The starting design was a 124-residue nanobody set against a DNA-binding response regulator of the NarL/FixJ family.

Target sequence: MTTTVEAVGTTTYGPPRRRVPVGVHASDPILRAGVVHQLRQRPEVDLLPEEDAERASVALVVVDQVDEETTRLLRRLRHGDARVGLVVGRFERTALQSAIECGVAAVLRRATATGERLVEMVTAMSRGEGVLPGDLLGHLIDHVGRLQREVLDPRGLTLSTLTAREVDVLRLIAEGFDTAEIAAKMSYSERTVKNILHEITTRLHLRNRAHAVGYALRQGLI

Starting binder: QVQLVESGGGLVQAGGSLRLSCAASRRTSDFYFMAWFRQAPGKEREFVAKIFPPSGSTTYGDSVKGRFTISRDKGKNTVYLQMDSLKPEDTAVYYCAAERVTKLKGEIYFKNYWGQGTQVTVSS

A model of the two together, with the target as the first chain:
């Protein structure tokens, strides 16, 4: 069998499995403390300090109801790189619609948000999945507009595939600049440029930098 | 891992035809629907066609209705887009998309998959 179980990194004494960086956004201290308590001891989660919450790959927004302040936060988070999950005490139809329009990837009712459920949601989001309460399946299926809107925002596609920084690096490679020249032009170290290229190829399962440039050109990203 | 690969794009004269294919990397029918989208330079991506495998139901965008046909080959996990009566306005990168849906503990989990796209160019 040529297909080896690629759990070697999870079953060896190498680096531990990558924990998902999670930021918690909750203005209510009791709600924050509850979610932090549930997540603090979970090995799957790297719970970031409150001051670093916006650097996370998964953002959890924890509220009782979706209000204007929540909507403004969701819109701000949408422009970042994080996948956004909403943990909410009460659903109203308009609030759910607003959250979906803000690009929320997952919704969980707070009443069912055990530590296990939160970890499952966070893990799914880190793999690019969305999560909804099961009673909302019909809403998901009937609204192909989500896919059209997701695909119609060129920055959204870029954010889901390549960041602006990553696009800039690949453009310079396509123009024939070497790592040292790119580092100088972008005010980075050569190590940083190499790390950016490694992250691109790893995340997108590409073989090397030439493959990454070819991918980006074919996708119209550069 | 799910991969979608489009093929069949190319250059064609106005009034001509092309057939696009989207092959899934595995022989699975877990996809809830499969679809084609397209994006022309400087324009928003546009829905073209979708098929719901459970019912066989198809839906088309208004700009292609009557000219394009989506279908699937049950034996190959392949979706096709037959494009007839092509116009210069059909020039775009065509993307195959699919959505998987599973249930776990009272929640639904879903994921969208996109192909890399195939260029279609229709000259006047």
């Amino acid at each position: 069998m040529t297909t080896t179980v690629e759990a070697v990194g999870t079953t060896t004494y190498g680096p531990p499995r990558r924990r998902v960086p999670v930021g918690v956004h909750a203005s209510d201290p009791i709600l924050r403390a509850g979610v932090v308590h549930q997540l603090r001891q979970r090995p799957e989660v790297d719970l970031l300090p409150e001051e670093d919450a916006e650097r996370a790959s998964v953002a959890l927004v924890v509220v009782d109801q979706v209000d204007e302040e929540t909507t403004r936060l969701l819109r701000r988070l949408r422009h970042g790189d994080a996948r956004v999950g909403l943990v909410v005490g009460r659903f109203e139809r308009t609030a759910l619609q607003s959250a979906i329009e803000c690009g929320v990837a997952a919704v969980l009712r707070r009443a069912t948000a055990t530590g296990e459920r939160l970890v499952e949601m966070v893990t799914a989001m880190s793999r690019g999945e969305g999560v909804l309460p099961g009673d909302l399946l019909g809403h998901l299926i009937d609204h192909v507009g989500r896919l059209q809107r997701e695909v119609l925002d060129p920055r959204g596609l870029t954010l889901s595939t390549l960041t602006a920084r990553e696009v800039d690096v690949l453009r310079l490679i396509a123009e024939g600049f070497d790592t040292a020249e790119i580092a100088a032009k972008m005010s980075y170290s050569e190590r940083t440029v190499k790390n950016i290229l490694h992250e691109i190829t790893t995340r997108l399962h590409l073989r090397n930098r030439a493959h990454a440039v070819g991918y980006a050109l074919r996708q119209g990203l550069i | 891992q799910v991969q979608l690969v489009e093929s069949g794009g190319g250059l064609v004269q106005a009034g001509g035809s092309l057939r696009l294919s989207c092959a899934a990397s595995r022989r699975t029918s877990d996809f809830y629907f499969m679809a084609w989208f397209r994006q022309a330079p400087g324009k928003e991506r546009e829905f073209v066609a979708k098929i719901f495998p459970p019912s066989g139901s198809t839906t088309y965008g208004d700009s292609v209705k009557g000219r394009f046909t989506i279908s699937r080959d049950k034996g190959k996990n392949t979706v096709y887009l037959q494009m007839d009566s092509l116009k210069p306005e059909d020039t775009a990168v065509y993307y195959c998309a699919a959505e998987r849906v599973t249930k776990l503990k009272g929640e639904i989990y879903f994921k969208n998959y996109w192909g890399q796209g195939t260029q279609v160019t229709v000259s006047s």

All structures and binding changes described here were predicted by computation, not observed in an experiment. Residues are numbered sequentially along each chain, not by an antibody scheme.

The binder's CDR3 lay along a target strand, with G106, I108 and F110 making backbone hydrogen bonds to target G134, L132 and G130. Binder Y32 and F33 in CDR1, F52 in CDR2, and F37 and W114 in the framework covered a helical surface around target I141 and L147. Each trial changed the best binder so far, called the parent.

Trial 1 combined Y32F, F33V and K50G. In the parent, Y32 rested on target I141, F33 rested on target L147, and K50 in CDR2 grazed target V144. Together these changes were predicted to weaken binding greatly. No reliable pose emerged. Smaller side chains may have left the helical surface poorly covered, but no single change could be blamed.

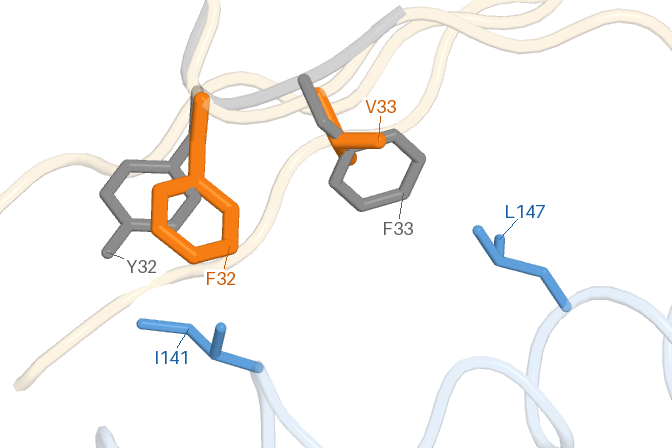
Y32F and F33V laid onto the parent's pose near target I141 and L147, with old side chains gray, new ones orange and target residues blue. Throughout, dashed lines are the polar contacts of just the one model drawn; the text goes by what most predictions agree on, which may be fewer bonds.

Trial 2 made E99K in CDR3, where the glutamate formed a salt bridge with target R146. This binder fell far below the parent in predicted binding. It could not be placed with confidence, plausibly because the charge reversal turned an attraction to the arginine into a repulsion.

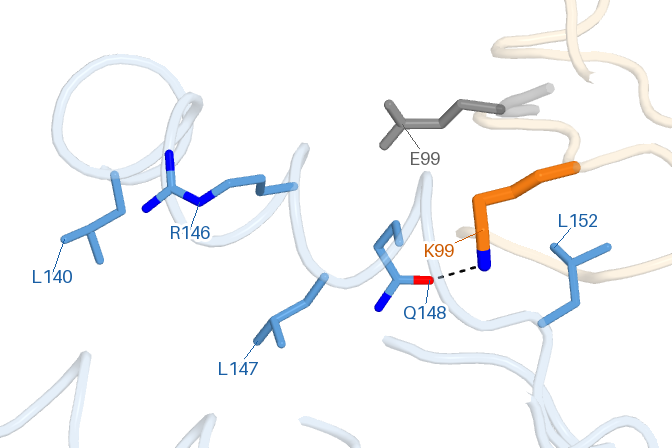
E99K with target L140, R146 and L147.

Trial 3 introduced K105W, G106E and I108D in CDR3. K105 had formed salt bridges with target E116 and E120, G106 had bonded to the target backbone, and I108 had nestled among target L132, L137 and L140. Computed binding was much weaker than the parent's, and the pose was uncertain. Burying an aspartate among leucines is usually costly, although the lost salt bridges or glycine flexibility could also have mattered.

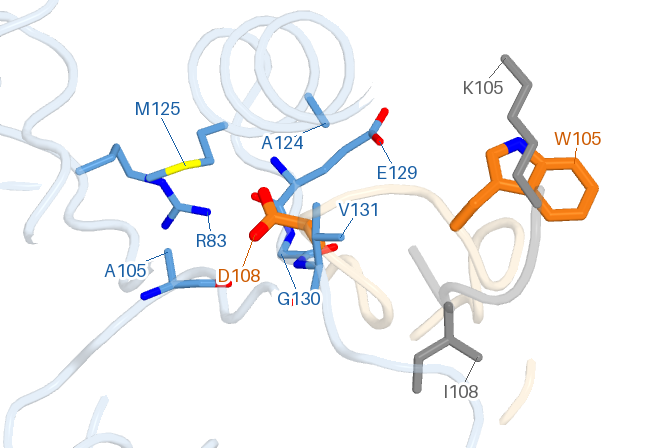
I108D and K105W laid onto the parent's pose, with target A124, E129 and V131.

Trial 4 tested F33E, replacing the CDR1 ring that lay against target L147. The result was predicted to be a far looser binder than the parent. No dependable pose was found. A carboxylate was probably a poor substitute for a ring that shielded a leucine from water.

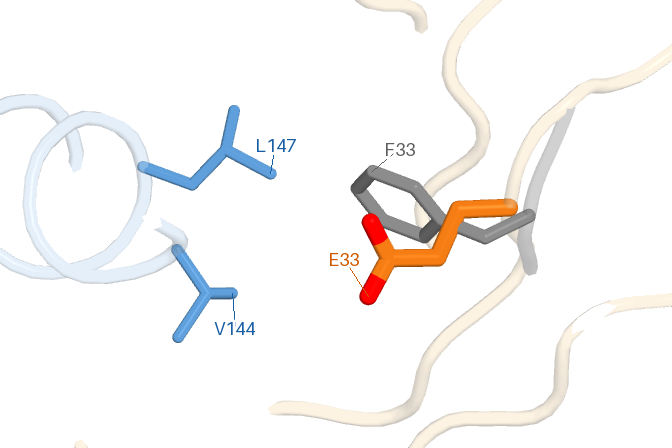
F33E laid onto the parent's pose beside target V144 and L147.

Trial 5 joined Y32F, G106K and F110I. Y32 had touched target I141, G106 had bonded to target G134, and F110 had covered target G130, V131, L132 and L140. The set sharply weakened modelled binding and left the pose unresolved. Isoleucine may have filled the ring's broad site badly, though its effect was not separated from the others.

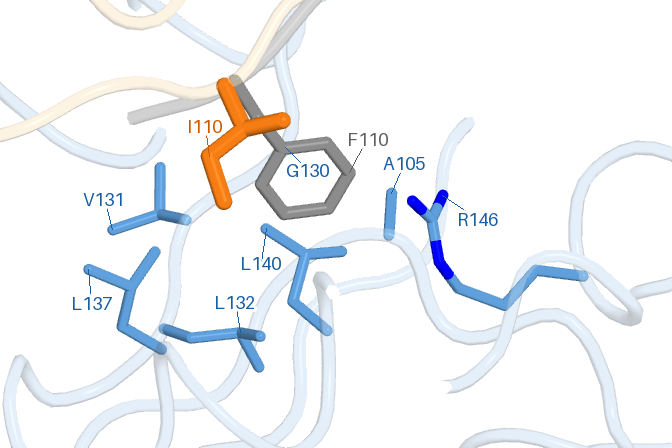
F110I laid onto the parent's pose among target G130, V131, L132 and L140.

Trial 6 made Y32H alone, at the tyrosine resting on target I141. The binder carrying it was predicted to underperform the parent by a wide margin. There was no trustworthy pose to inspect, but a polar ring may have suited this nonpolar spot poorly while still taking up room.

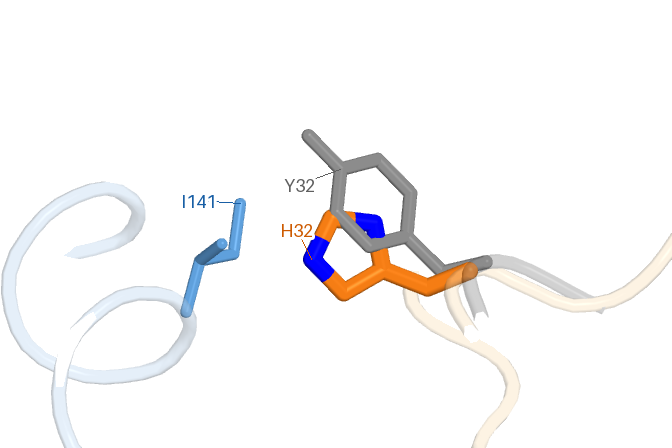
Y32H laid onto the parent's pose next to target I141.

Trial 7 placed I108R where the isoleucine met target L132, L137 and L140. Predicted binding dropped steeply, with no convincing placement. The leucine cluster probably could not accommodate a long, charged side chain, a reading consistent with the earlier set containing I108D.

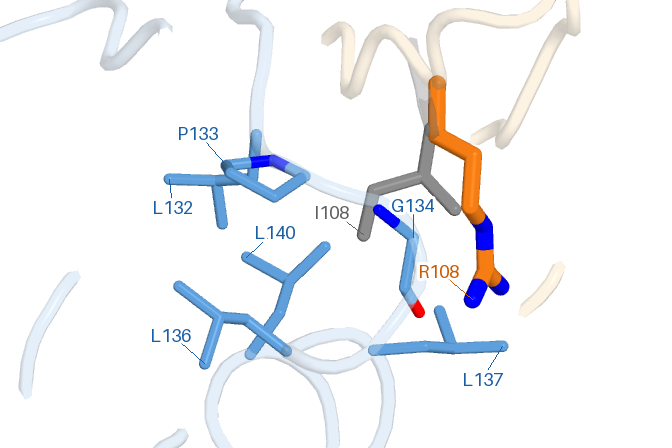
I108R laid onto the parent's pose near target L132, L137 and L140.

Trial 8 used Y109F to remove the hydroxyl from a CDR3 tyrosine lying on target A124 and V131. The variant was computed to bind far more loosely than the parent and had no reliable pose. The contacts did not explain this, since no hydrogen bond had been identified for that hydroxyl.

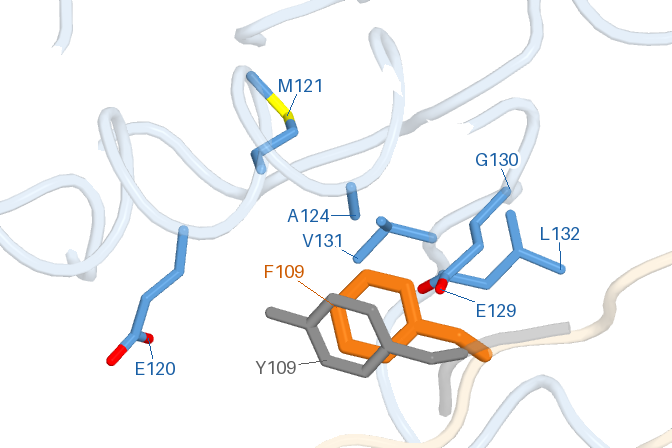
Y109F laid onto the parent's pose near target E120, A124 and V131.

Trial 9 combined L104K, E107L and K111R in CDR3. L104 had no lasting contact, while E107 lay against target L108, V131 and L132 and formed a salt bridge with target R117. K111 bonded to the backbone of target R127 and touched target G128 and E129. These changes strengthened predicted binding, and all three were carried forward. The new K104 only brushed target R117, L107 leaned on target R117 and V131, and R111 kept the lysine's contacts. Leucine may have suited the largely nonpolar site well enough to offset the lost salt bridge, but the credit belonged to the set.

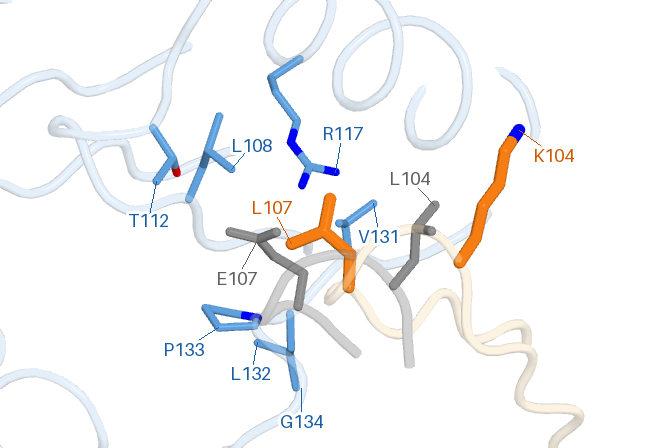
E107L and L104K with target L108, R117 and V131.

Trial 10 applied Y32D, L107M and F110L to the new parent. There Y32 touched target L137 and I141, L107 touched target R117 and V131, and F110 sat on the target strand and L140. This binder trailed the parent badly in predicted binding, and its pose was uncertain. A charge beside nonpolar residues and the loss of the F110 ring were both plausible causes.

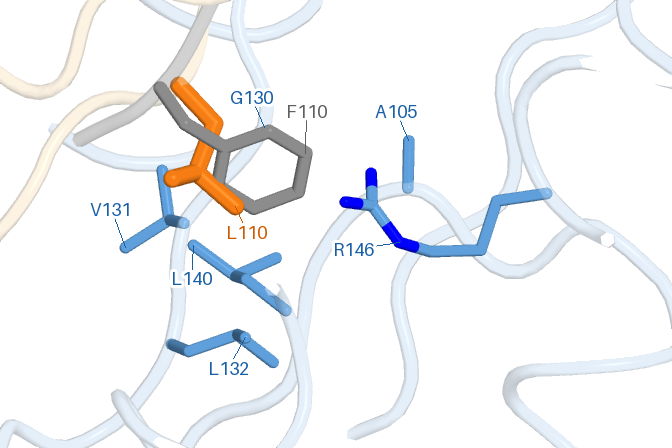
F110L laid onto the parent's pose near target G130, L132 and L140.

Trial 11 made Y32A, cutting the ring that touched target L137 and I141 back to a methyl group. Computed binding improved greatly, and this variant became the parent. A32 scarcely reached target I141, but binder F33 now settled against that residue and binder K50 bonded to the backbone of target D142, while binder F110 lost contact with target V131. Removing the ring without adding polarity may have let neighbouring residues seat better, which histidine would not have allowed.

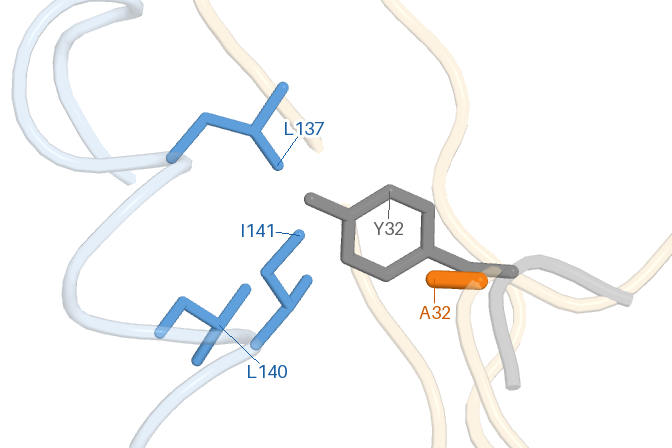
Y32A with target L137, L140 and I141.

Trial 12 brought together I108L, Y109W and N112S in CDR3. I108 had touched target L132 and L137, Y109 had touched target A124 and V131, and N112 had met target L147 and hydrogen-bonded to target E150. The result was predicted to be a much looser binder. Binder L108 kept its backbone bond but now touched target G134 and L137, W109 added target E120, and S112 held no stable contact. The pose moved, and binder R45 lost bonds to the target backbone. Losing the asparagine's contacts may have contributed, as may the reshaped packing.

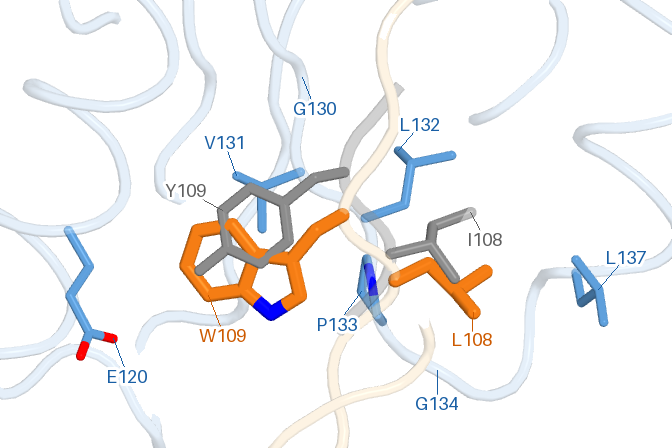
I108L and Y109W with target E120, V131, L132 and L137.

Trial 13 tested E99M at the glutamate that touched target L140 and paired with target R146. The change weakened predicted binding. Methionine kept the L140 contact and reached target L152, but the salt bridge was gone, and in the shifted pose binder F33, F37 and R45 lost contacts with target L147. Taken with E99K, this suggested that the negative charge helped position the binder.

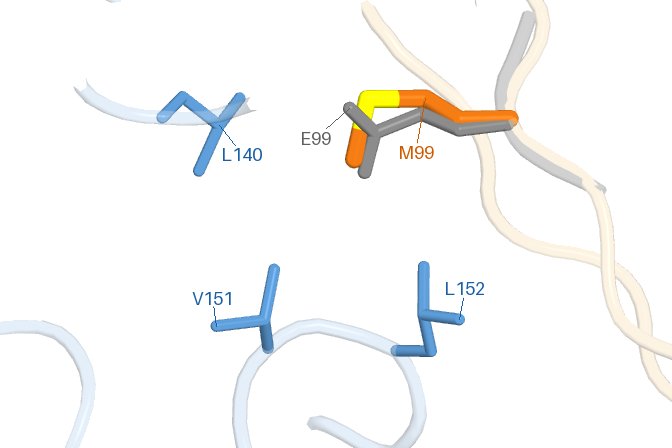
E99M near target L140, V151 and L152, with the parent laid onto the new pose.

Trial 14 combined F33Y, F52L and R111G. F33 had covered target I141 and L147, F52 had touched target I141, and R111 had engaged target R127 and E129. The binder carrying them was predicted to bind far less well than the parent. It adopted a different pose, in which none of the new residues made a lasting contact. Disturbing all three CDRs at once probably removed too much support for the original arrangement.

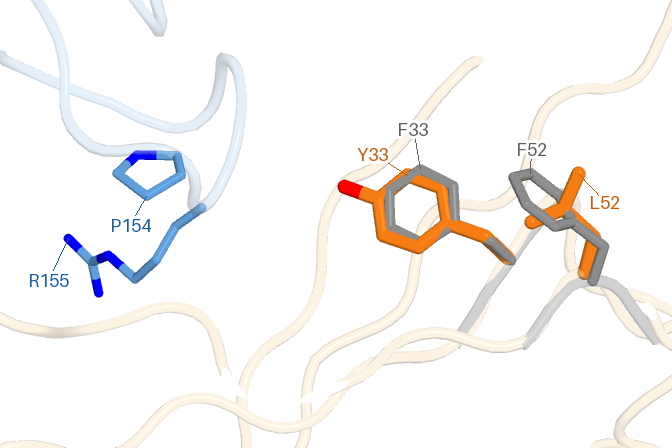
F33Y and F52L with target P154 and R155, the parent laid onto the new pose.

Trial 15 isolated F110L, at the ring lying on target G130, L132 and L140. Modelled binding was greatly weakened, and no pose could be trusted. As the sets containing isoleucine or leucine here had also fared badly, the site probably needed a broad, flat ring and not merely a nonpolar group.

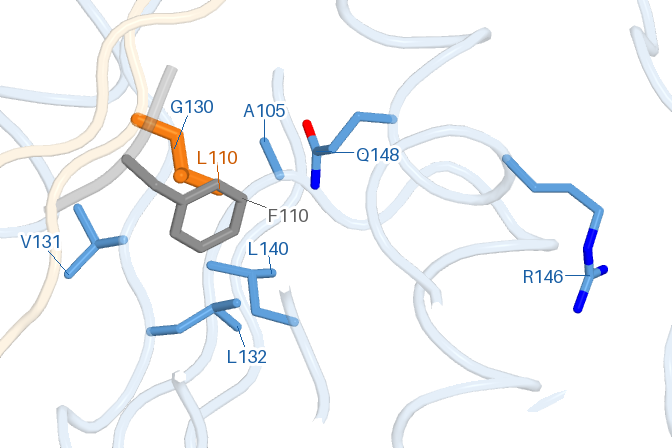
F110L with target G130, L132 and L140.

Trial 16 made N112F, where the asparagine touched target L147 and bonded to target E150. This gave a far looser predicted binder than the parent. F112 met target L152 instead, and the pose shifted, drawing binder F33 and F37 off target L147. The ring could not replace the hydrogen bond, and its bulk may have displaced its neighbours.

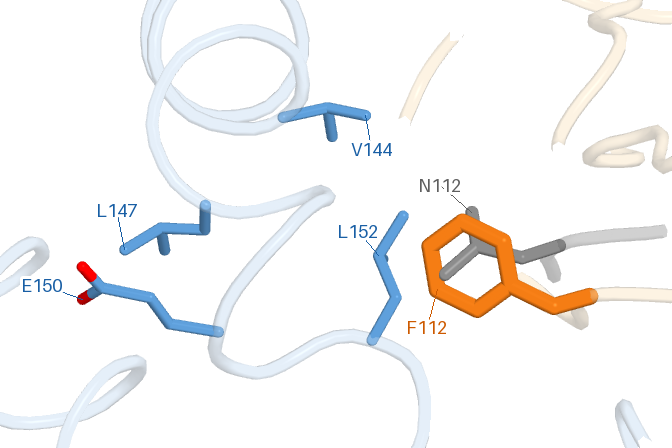
N112F with target V144, L147, E150 and L152.

The best design overall came from trial 11. It carried Y32A, L104K, E107L and K111R, had a confidently modelled interface, and was predicted to bind far better than the start.

Final binder: QVQLVESGGGLVQAGGSLRLSCAASRRTSDFAFMAWFRQAPGKEREFVAKIFPPSGSTTYGDSVKGRFTISRDKGKNTVYLQMDSLKPEDTAVYYCAAERVTKKKGLIYFRNYWGQGTQVTVSS

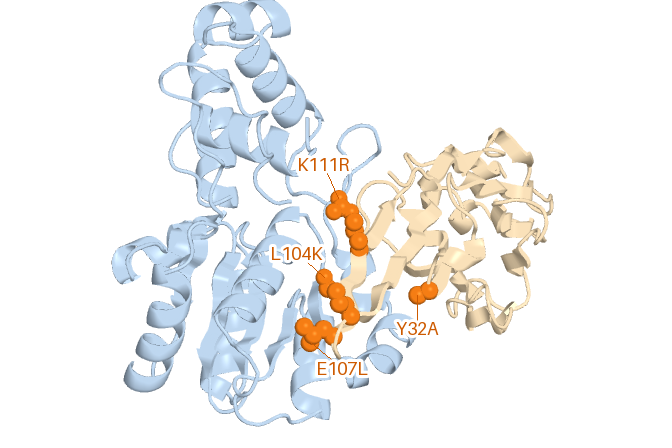
The whole final complex, with the target pale blue, the binder pale orange and side chains that differ from the start as orange spheres.

Against this target, the predictions favored a CDR3 that paired its backbone with the target through G106, I108 and F110. They preferred isoleucine at binder position 108 against the leucine cluster, tyrosine at 109 and phenylalanine at 110. Leucine at 107 was supported only together with K104 and R111. On the helical surface, they favored a small, nonpolar residue at binder position 32, with binder F33, F37, F52 and W114 covering target I141, V144 and L147, and binder R45 and K50 bonding to the target backbone. They also favored an acid at binder position 99 facing target R146 and a compact amide at 112 facing target E150. They argued against charge at binder positions 33 and 108, histidine at 32, loss of the acid at 99, bulk at 112, and even the mild-looking Y109F and F110L.